# Antibody mutations against a bacterial four-helix bundle

The target is a bacterial four-helix bundle protein, or possibly one domain of it. The site covers a short loop, the helices on either side, and a neighbouring helical stretch near the N-terminus.

Target sequence: MRVWSGGVALAEAVYAATRTFPEDERFGLTSQLRRAAVSIPSNIAEGWGRGSRADYRRFVIVARGSLYEVETQLLLSHRFGFLAQEAYADLRNQTQALSRQLQAMVRSLSASPQSP

Starting antibody Fv: VH: EVKLVESGGGLGQPGGSLRLSCATSGFEIGGYWMNWARQPPGKALEWLGFIGRAGTDDTTEYSASVKGRFTISRDNSQGILYLQMNTLRAEDSATYYCARSKNGLLDYWGQGTSVTVSS VL: DVLMTQTPLSLPVSLGDQASISCRFSQSSLPSNVNIPVEWYLQKSGQSPKLLIYKTSFRFSGVPDRFSGSGSGTDFTLKISRVEAEDLGVYYCFQSTQLPYTFGGGTKLEIK

Predicted starting complex, target first:
């Protein structure tokens, strides 16, 4: 639940940040960032709906991959001048926090309850 | 309404210290990047530094002109931003402004407080 | 530091005139492969600065449409189509893409 809410919040922040991207990016970084950001909470929700730990873990790993894509595209957006320093720093902090949550979740879904 | 009010300006001695305060109201100070800038009499604005939002572990950055001498801090519960000015120089004489920012946009500024450093 | 030069330093006008203010980055101060948009602020006499234009060409909330910004690369312009008395003061360009944040030197818009 916490990781899904973090993914939704990141997607909202990406939509807000990309509203002032250049029109030339409509089918470039604007589209790619938004798609990757939405994919994070979408895959978490789908994995939750599957009802097995193995399926849930697989979808959480896909969500983590989408987060790495967002991180790369945010860096590029900053270097191209589409994101100011503060906007990039804020989004990067969100992605780093979510990355830690997704990594912990993958570990938890891999662990046996009977471990020593 | 968003409001920022600087205080603590006045006369300083070279090599001495002053602490400026920026009292804020109408917004949560921890939700914004907070900035200091200054303007010597009759001269251009100069950005001095910022302190980051609560989610940034209060990251700070400074212009080269004040780095190592000035320190930005804040008290989120009281809604107060601070500028500790050490090792004062005559060149630090200016009106000092606080301003909040989001996405690099300094949308609200205080009215300024005057600092004079005499030799 | 990213260096920004404004011209002219002083711009005397009559009310109703068109005004044009330039801001130029020093090319040697720019990091390679970085596009840096410009903000414009107005500081009226005895007041603190107010934001007018962000990301080179977007008007901030409440800013009249007689203000327009343009430019790319190293050269940026603020235009005022019909100067009014409330527009008088000092205009600053600003960048917040690269640390440290920097202002231009200012352009004073004043009556002839």
């Amino acid at each position: 639940m916490r990781v899904w809410s973090g993914g939704v919040a990141l997607a909202e922040a990406v939509y807000a940040a990309t509203r002032t991207f250049p029109e030339d990016e409509r089918f470039g970084l604007t589209s790619q960032l938004r798609r990757a950001a939405v994919s994070i909470p979408s895959n978490i929700a789908e994995g939750w709906g599957r009802g097995s730990r193995a399926d849930y873990r697989r979808f959480v790993i896909v969500a983590r991959g989408s987060l790495y894509e967002v991180e790369t595209q945010l860096l590029l957006s900053h270097r191209f001048g589409f994101l100011a320093q503060e906007a990039y720093a804020d989004l990067r902090n969100q992605t780093q926090a979510l990355s830690r949550q997704l990594q912990a979740m993958v570990r938890s879904l891999s662990a046996s309850p009977q471990s020593p | 309404e968003v409001k920022l009010v600087e205080s603590g300006g006045g006369l300083g001695q070279p090599g001495g210290s002053l602490r400026l305060s920026c009292a804020t109201s109408g917004f949560e100070i921890g939700g914004y990047w907070m900035n200091w800038a200054r303007q010597p009499p009759g001269k251009a604005l100069e950005w001095l530094g910022f302190i980051g939002r609560a989610g940034t572990d209060d990251t700070t950055e400074y212009s080269a002109s004040v780095k190592g001498r000035f320190t930005i801090s804040r008290d989120n519960s009281q809604g107060i931003l601070y500028l500790q000015m050490n090792t004062l120089r005559a060149e630090d004489s200016a009106t000092y402004y606080c301003a909040r920012s989001k996405n690099g946009l300094l949308d609200y500024w205080g009215q300024g407080t005057s600092v004079t450093v005499s030799s | 530091d990213v260096l920004m030069t404004q011209t002219p330093l002083s711009l005397p006008v009559s009310l109703g005139d068109q005004a044009s203010i330039s801001c130029r980055f020093s090319q040697s101060s720019l990091p390679s492969n970085v596009n840096i948009p410009v903000e414009w602020y107005l500081q009226k006499s005895g007041q603190s600065p107010k934001l007018l234009i962000y990301k080179t060409s977007f008007r901030f909330s409440g800013v009249p449409d007689r203000f327009s910004g343009s430019g790319s690369g190293t050269d940026f312009t603020l235009k005022i189509s019909r100067v009014e008395a409330e527009d008088l003061g000092v205009y600053y360009c600003f960048q917040s893409t690269q640390l440290p944040y920097t202002f231009g030197g200012g352009t004073k818009l004043e009556i002839k």

Numbering is sequential along each chain. Antibody residues are marked HC (heavy chain) or LC (light chain); unmarked residues belong to the target. The baseline is the best design so far. All structures and outcomes are computed predictions, unchecked by experiment.

## 1. HC W33H + LC P37N

HC Trp33 packs against Glu86, Ala89 and Asp90 and hydrogen-bonds to Asp90, while LC Pro37 rests on Gly81. With both mutations, the binder is predicted to bind less tightly, so the baseline stays. No reliable pose emerges. Losing the broad indole or the rigid proline could be responsible.

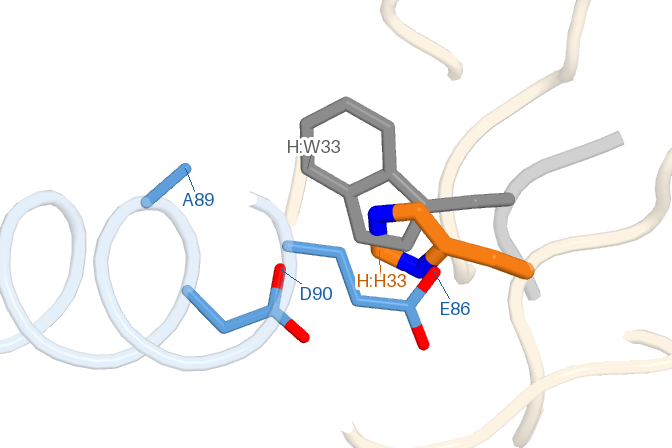
HC W33H beside Glu86, Ala89 and Asp90, with the old side chain gray, the new one orange and target residues blue. The close-ups each come from a single predicted structure, whose polar contacts are dashed; only those that persist from model to model count as bonds in the text.

## 2. LC T97V

LC Thr97, in CDR-L3, only grazes His78 and Gln85. Predicted binding with T97V improves greatly, making this the baseline. The valine packs on Gly81, where a methyl probably suits better than a hydroxyl. Elsewhere, HC Phe50 now packs on Gln85, and backbone hydrogen bonds link HC Asn103 to Glu86 and LC Asn35 to Phe80.

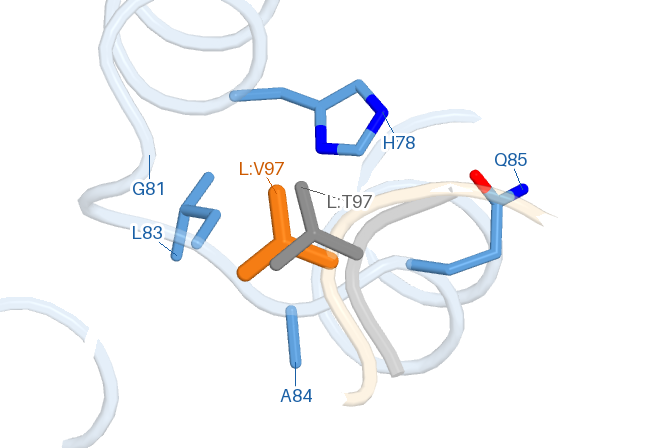
LC T97V with His78, Gly81, Leu83, Ala84 and Gln85.

## 3. LC N33R

LC Asn33, in CDR-L1, brushes Phe80. N33R is probably indistinguishable from the baseline in predicted binding and is not kept. The arginine only skims Arg79 and Phe80, apparently too peripheral to matter.

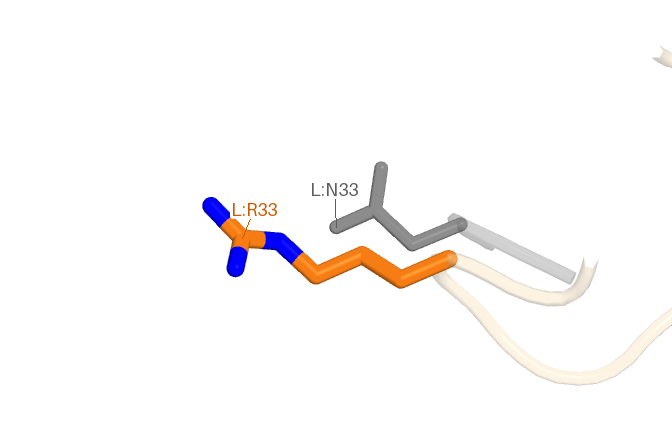
LC N33R, with no target residue close enough to draw.

## 4. LC V34L

LC Val34 makes slight contact with Arg79 and Phe80. If tested, V34L is expected to come out level with the baseline, which stays. Leucine does pack on Phe80, but this contact seems to add little.

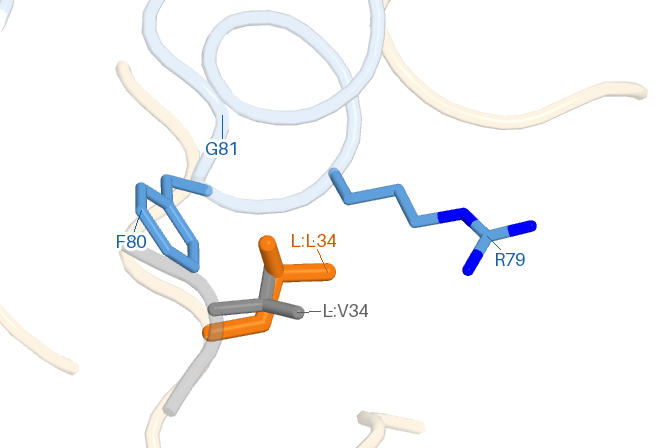
LC V34L with Arg79, Phe80 and Gly81.

## 5. LC F58T + LC S96W

LC Phe58 lies against Thr20, and LC Ser96 shares a backbone hydrogen bond with Gln85. With this pair, the modelled binder holds the target far less tightly, and both are dropped. No dependable pose remains. Tryptophan may crowd a close backbone approach, or threonine may cover Thr20 poorly.

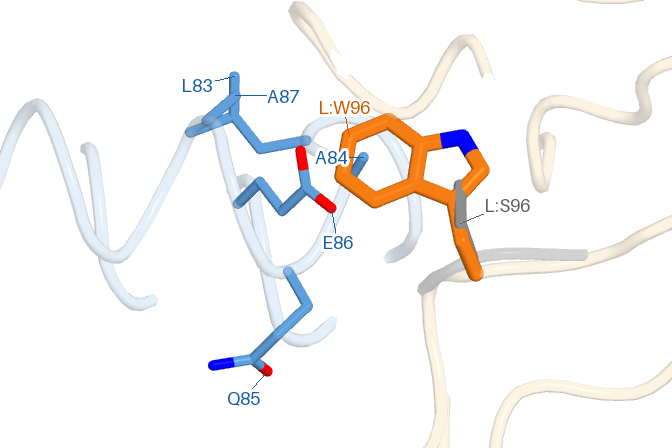
LC S96W laid onto the earlier design's pose, with Leu83, Ala84, Gln85, Glu86 and Ala87.

## 6. HC T56V + LC N35K

HC Thr56, in CDR-H2, grazes Asp90 and Asn93, while LC Asn35 bonds to Phe80 backbone to backbone. Computed binding improves, and both mutations enter the baseline. The valine packs on Asn93, and the lysine keeps the backbone bond. Better packing or a positive charge near Asp24 could explain the gain; neither mutation is tried alone.

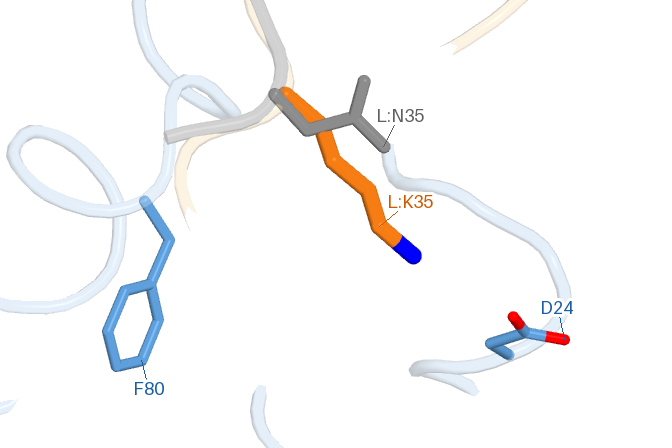
LC N35K with Asp24 and Phe80.

## 7. HC S101R + HC G104R

In CDR-H3, HC Ser101 and the backbone of HC Gly104 both hydrogen-bond to Glu86. This pair is predicted to be far looser than the baseline and is discarded. The model finds no trustworthy pose. Although arginine complements glutamate in charge, this pocket probably lacks room for the added bulk.

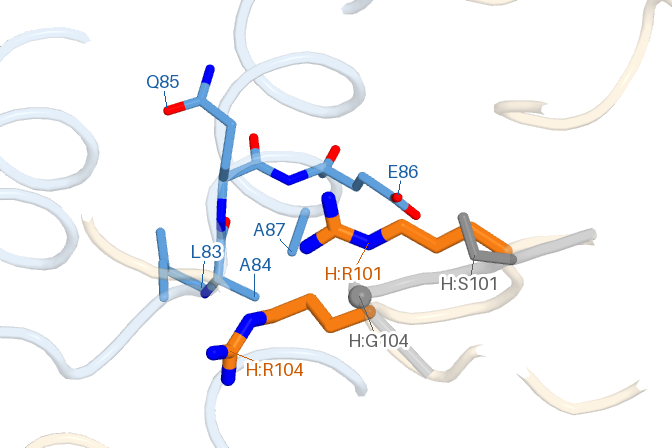
HC G104R and HC S101R laid onto the earlier design's pose, with Leu83, Ala84, Gln85, Glu86 and Ala87.

## 8. LC V34I + LC V97Q

LC Val34 brushes Arg79 and Phe80, and LC Val97 packs on Gly81. In a test, this variant would be expected to fall far behind, so the baseline stands.

The isoleucine packs on Arg79. The glutamine packs on His78 and Gly81 and hydrogen-bonds to His78 and the Leu83 backbone. However, HC Phe50 leaves Gln85, and the backbone bond of LC Lys35 moves from Phe80 to Arg79. The new contacts may come at the cost of the overall fit, through either mutation.

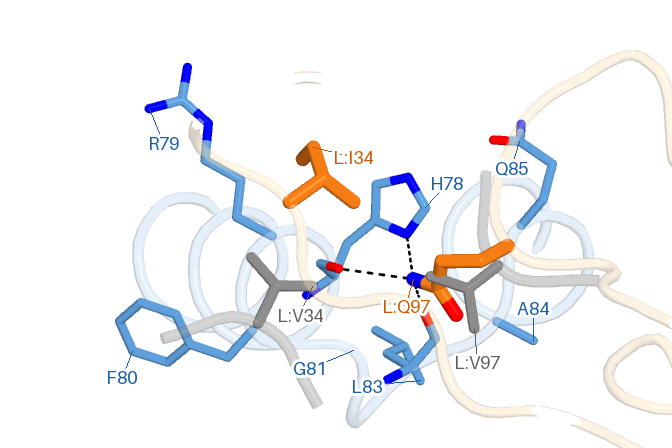
LC V97Q and LC V34I with His78, Arg79, Phe80, Gly81, Leu83, Ala84 and Gln85.

## 9. HC R53K + HC A54I

HC Arg53 forms a salt bridge with Asp90, while HC Ala54 has no stable contact. With these mutations, the binder appears in the model to bind just as tightly, and neither is retained. Lysine preserves the bridge and packs on Asp90, suggesting that either positive residue serves. The isoleucine finds no lasting partner.

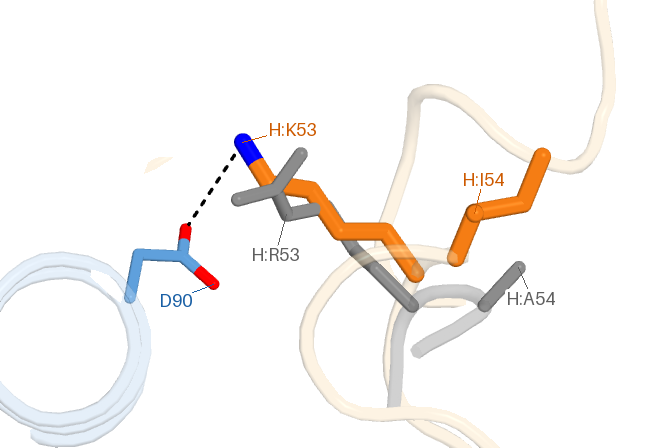
HC R53K and HC A54I with Asp90.

## 10. HC G55S + LC P37I

HC Gly55 lightly touches Asn93, as LC Pro37 does Gly81. Predicted binding worsens sharply, leaving the baseline unchanged. The serine makes a backbone hydrogen bond to Asn93, and the isoleucine packs on Gly81. But LC Tyr101 loses its bond to Glu86, HC Phe50 leaves Gln85, and LC Lys35 again shifts its bond to Arg79. The binder seems to sit differently.

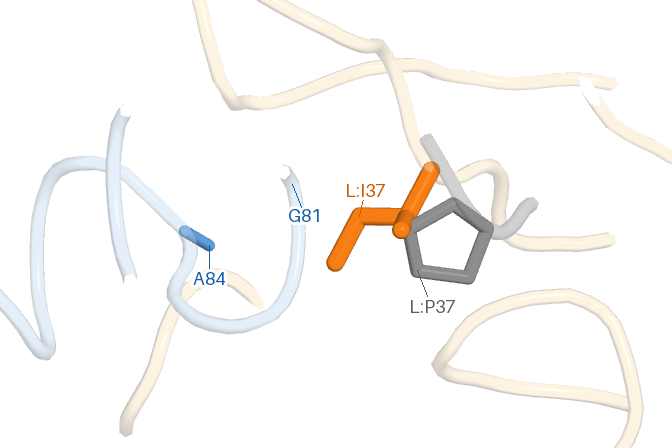
LC P37I with Gly81 and Ala84.

## 11. HC G55S

This step changes only HC Gly55, at the fringe of Asn93. Its computed binding is probably indistinguishable from that of the baseline, which stays. The backbone bond to Asn93 forms again without evident benefit. This points to LC P37I as the likely culprit in step 10.

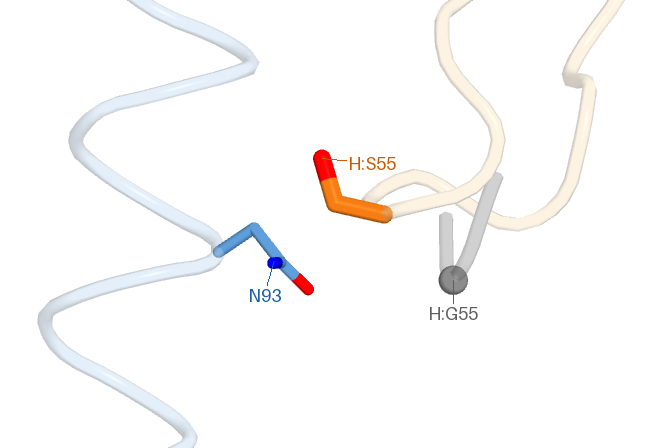
HC G55S with Asn93.

## 12. HC F50M + LC P37A

HC Phe50 packs on Gln85, and LC Pro37 skims Gly81. If tested, the pair is expected to come out behind the baseline, so it is set aside. Methionine gives up the Gln85 packing and merely brushes Glu86, alanine skims Gly81, and LC Lys35 again switches its bond to Arg79. Losing the aromatic ring may matter, as may losing a proline that could brace CDR-L1.

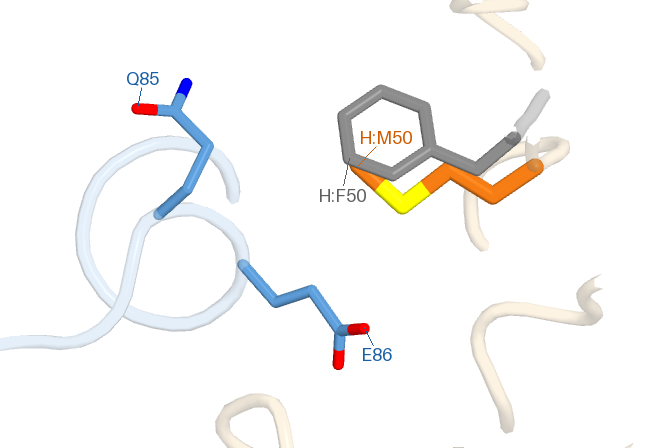
HC F50M with Gln85 and Glu86.

## 13. HC G55S + LC K55R

HC Gly55 grazes Asn93. LC Lys55, in CDR-L2, packs on Thr20 and hydrogen-bonds to it and to the Phe82 backbone. With both mutations, the binder is predicted to bind more tightly and becomes the baseline.

The serine's backbone bonds to Asn93. The arginine gives up the Thr20 bond but keeps the packing, and its guanidinium reaches the backbones of both Gly81 and Phe82. Since G55S alone made no clear difference, K55R likely drives the gain, although the two may cooperate.

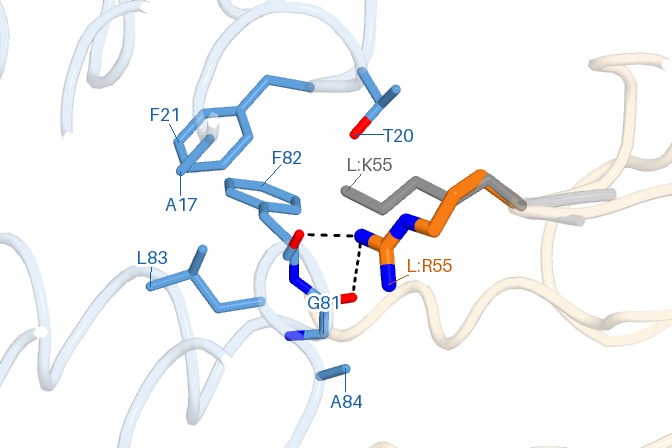
LC K55R with Ala17, Thr20, Phe21, Gly81, Phe82, Leu83 and Ala84.

## 14. HC G104R

HC Gly104 hydrogen-bonds to Glu86 through its backbone. Modelled binding with G104R worsens severely, and the baseline stays. No credible pose forms, probably because the position needs glycine's small size or backbone freedom. This mutation could by itself explain step 7, leaving the effect of HC S101R unknown.

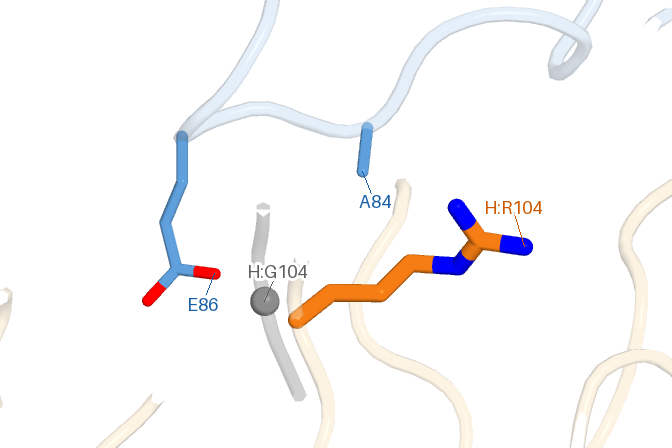
HC G104R with Ala84 and Glu86.

## The resulting design

The best design comes from step 13 and carries HC G55S + HC T56V + LC N35K + LC K55R + LC T97V. It is predicted to bind far better than the start, with a confidently modelled interface in which LC Lys35 also forms a salt bridge with Asp24.

Final sequence: VH: EVKLVESGGGLGQPGGSLRLSCATSGFEIGGYWMNWARQPPGKALEWLGFIGRASVDDTTEYSASVKGRFTISRDNSQGILYLQMNTLRAEDSATYYCARSKNGLLDYWGQGTSVTVSS VL: DVLMTQTPLSLPVSLGDQASISCRFSQSSLPSNVKIPVEWYLQKSGQSPKLLIYRTSFRFSGVPDRFSGSGSGTDFTLKISRVEAEDLGVYYCFQSVQLPYTFGGGTKLEIK

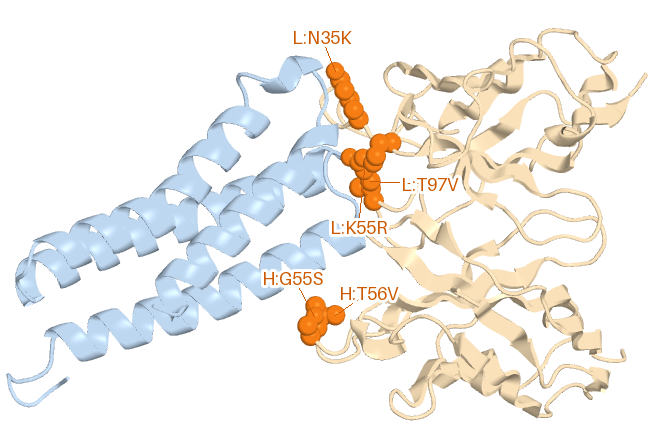
The whole final complex, with the target pale blue, the binder pale orange and side chains that differ from the start as orange spheres.

## What this target wants

The predictions favor compact hydrogen-bonding partners around Glu86: HC Ser101, Asn103 and Gly104, supported by LC Tyr101. Asp90 suits the broad ring of HC Trp33 and a positive residue at HC 53. Gln85 takes packing from HC Phe50, LC Leu99 and LC Tyr101, plus a backbone bond from LC Ser96.

At the target's loop, they favor a small nonpolar side chain at LC 97 against Gly81 and, probably, arginine at LC 55 to engage the backbone. LC Phe58 covers Thr20, while HC Val56 against Asn93 and LC Lys35 near Asp24 are favored as a pair.

The predictions argue against arginine at HC 104 and against replacing LC Pro37, since every variant lacking that proline fares worse, though always alongside another mutation. Extra contacts are a poor guide when they displace the bond to the Phe80 backbone or the packing on Gln85.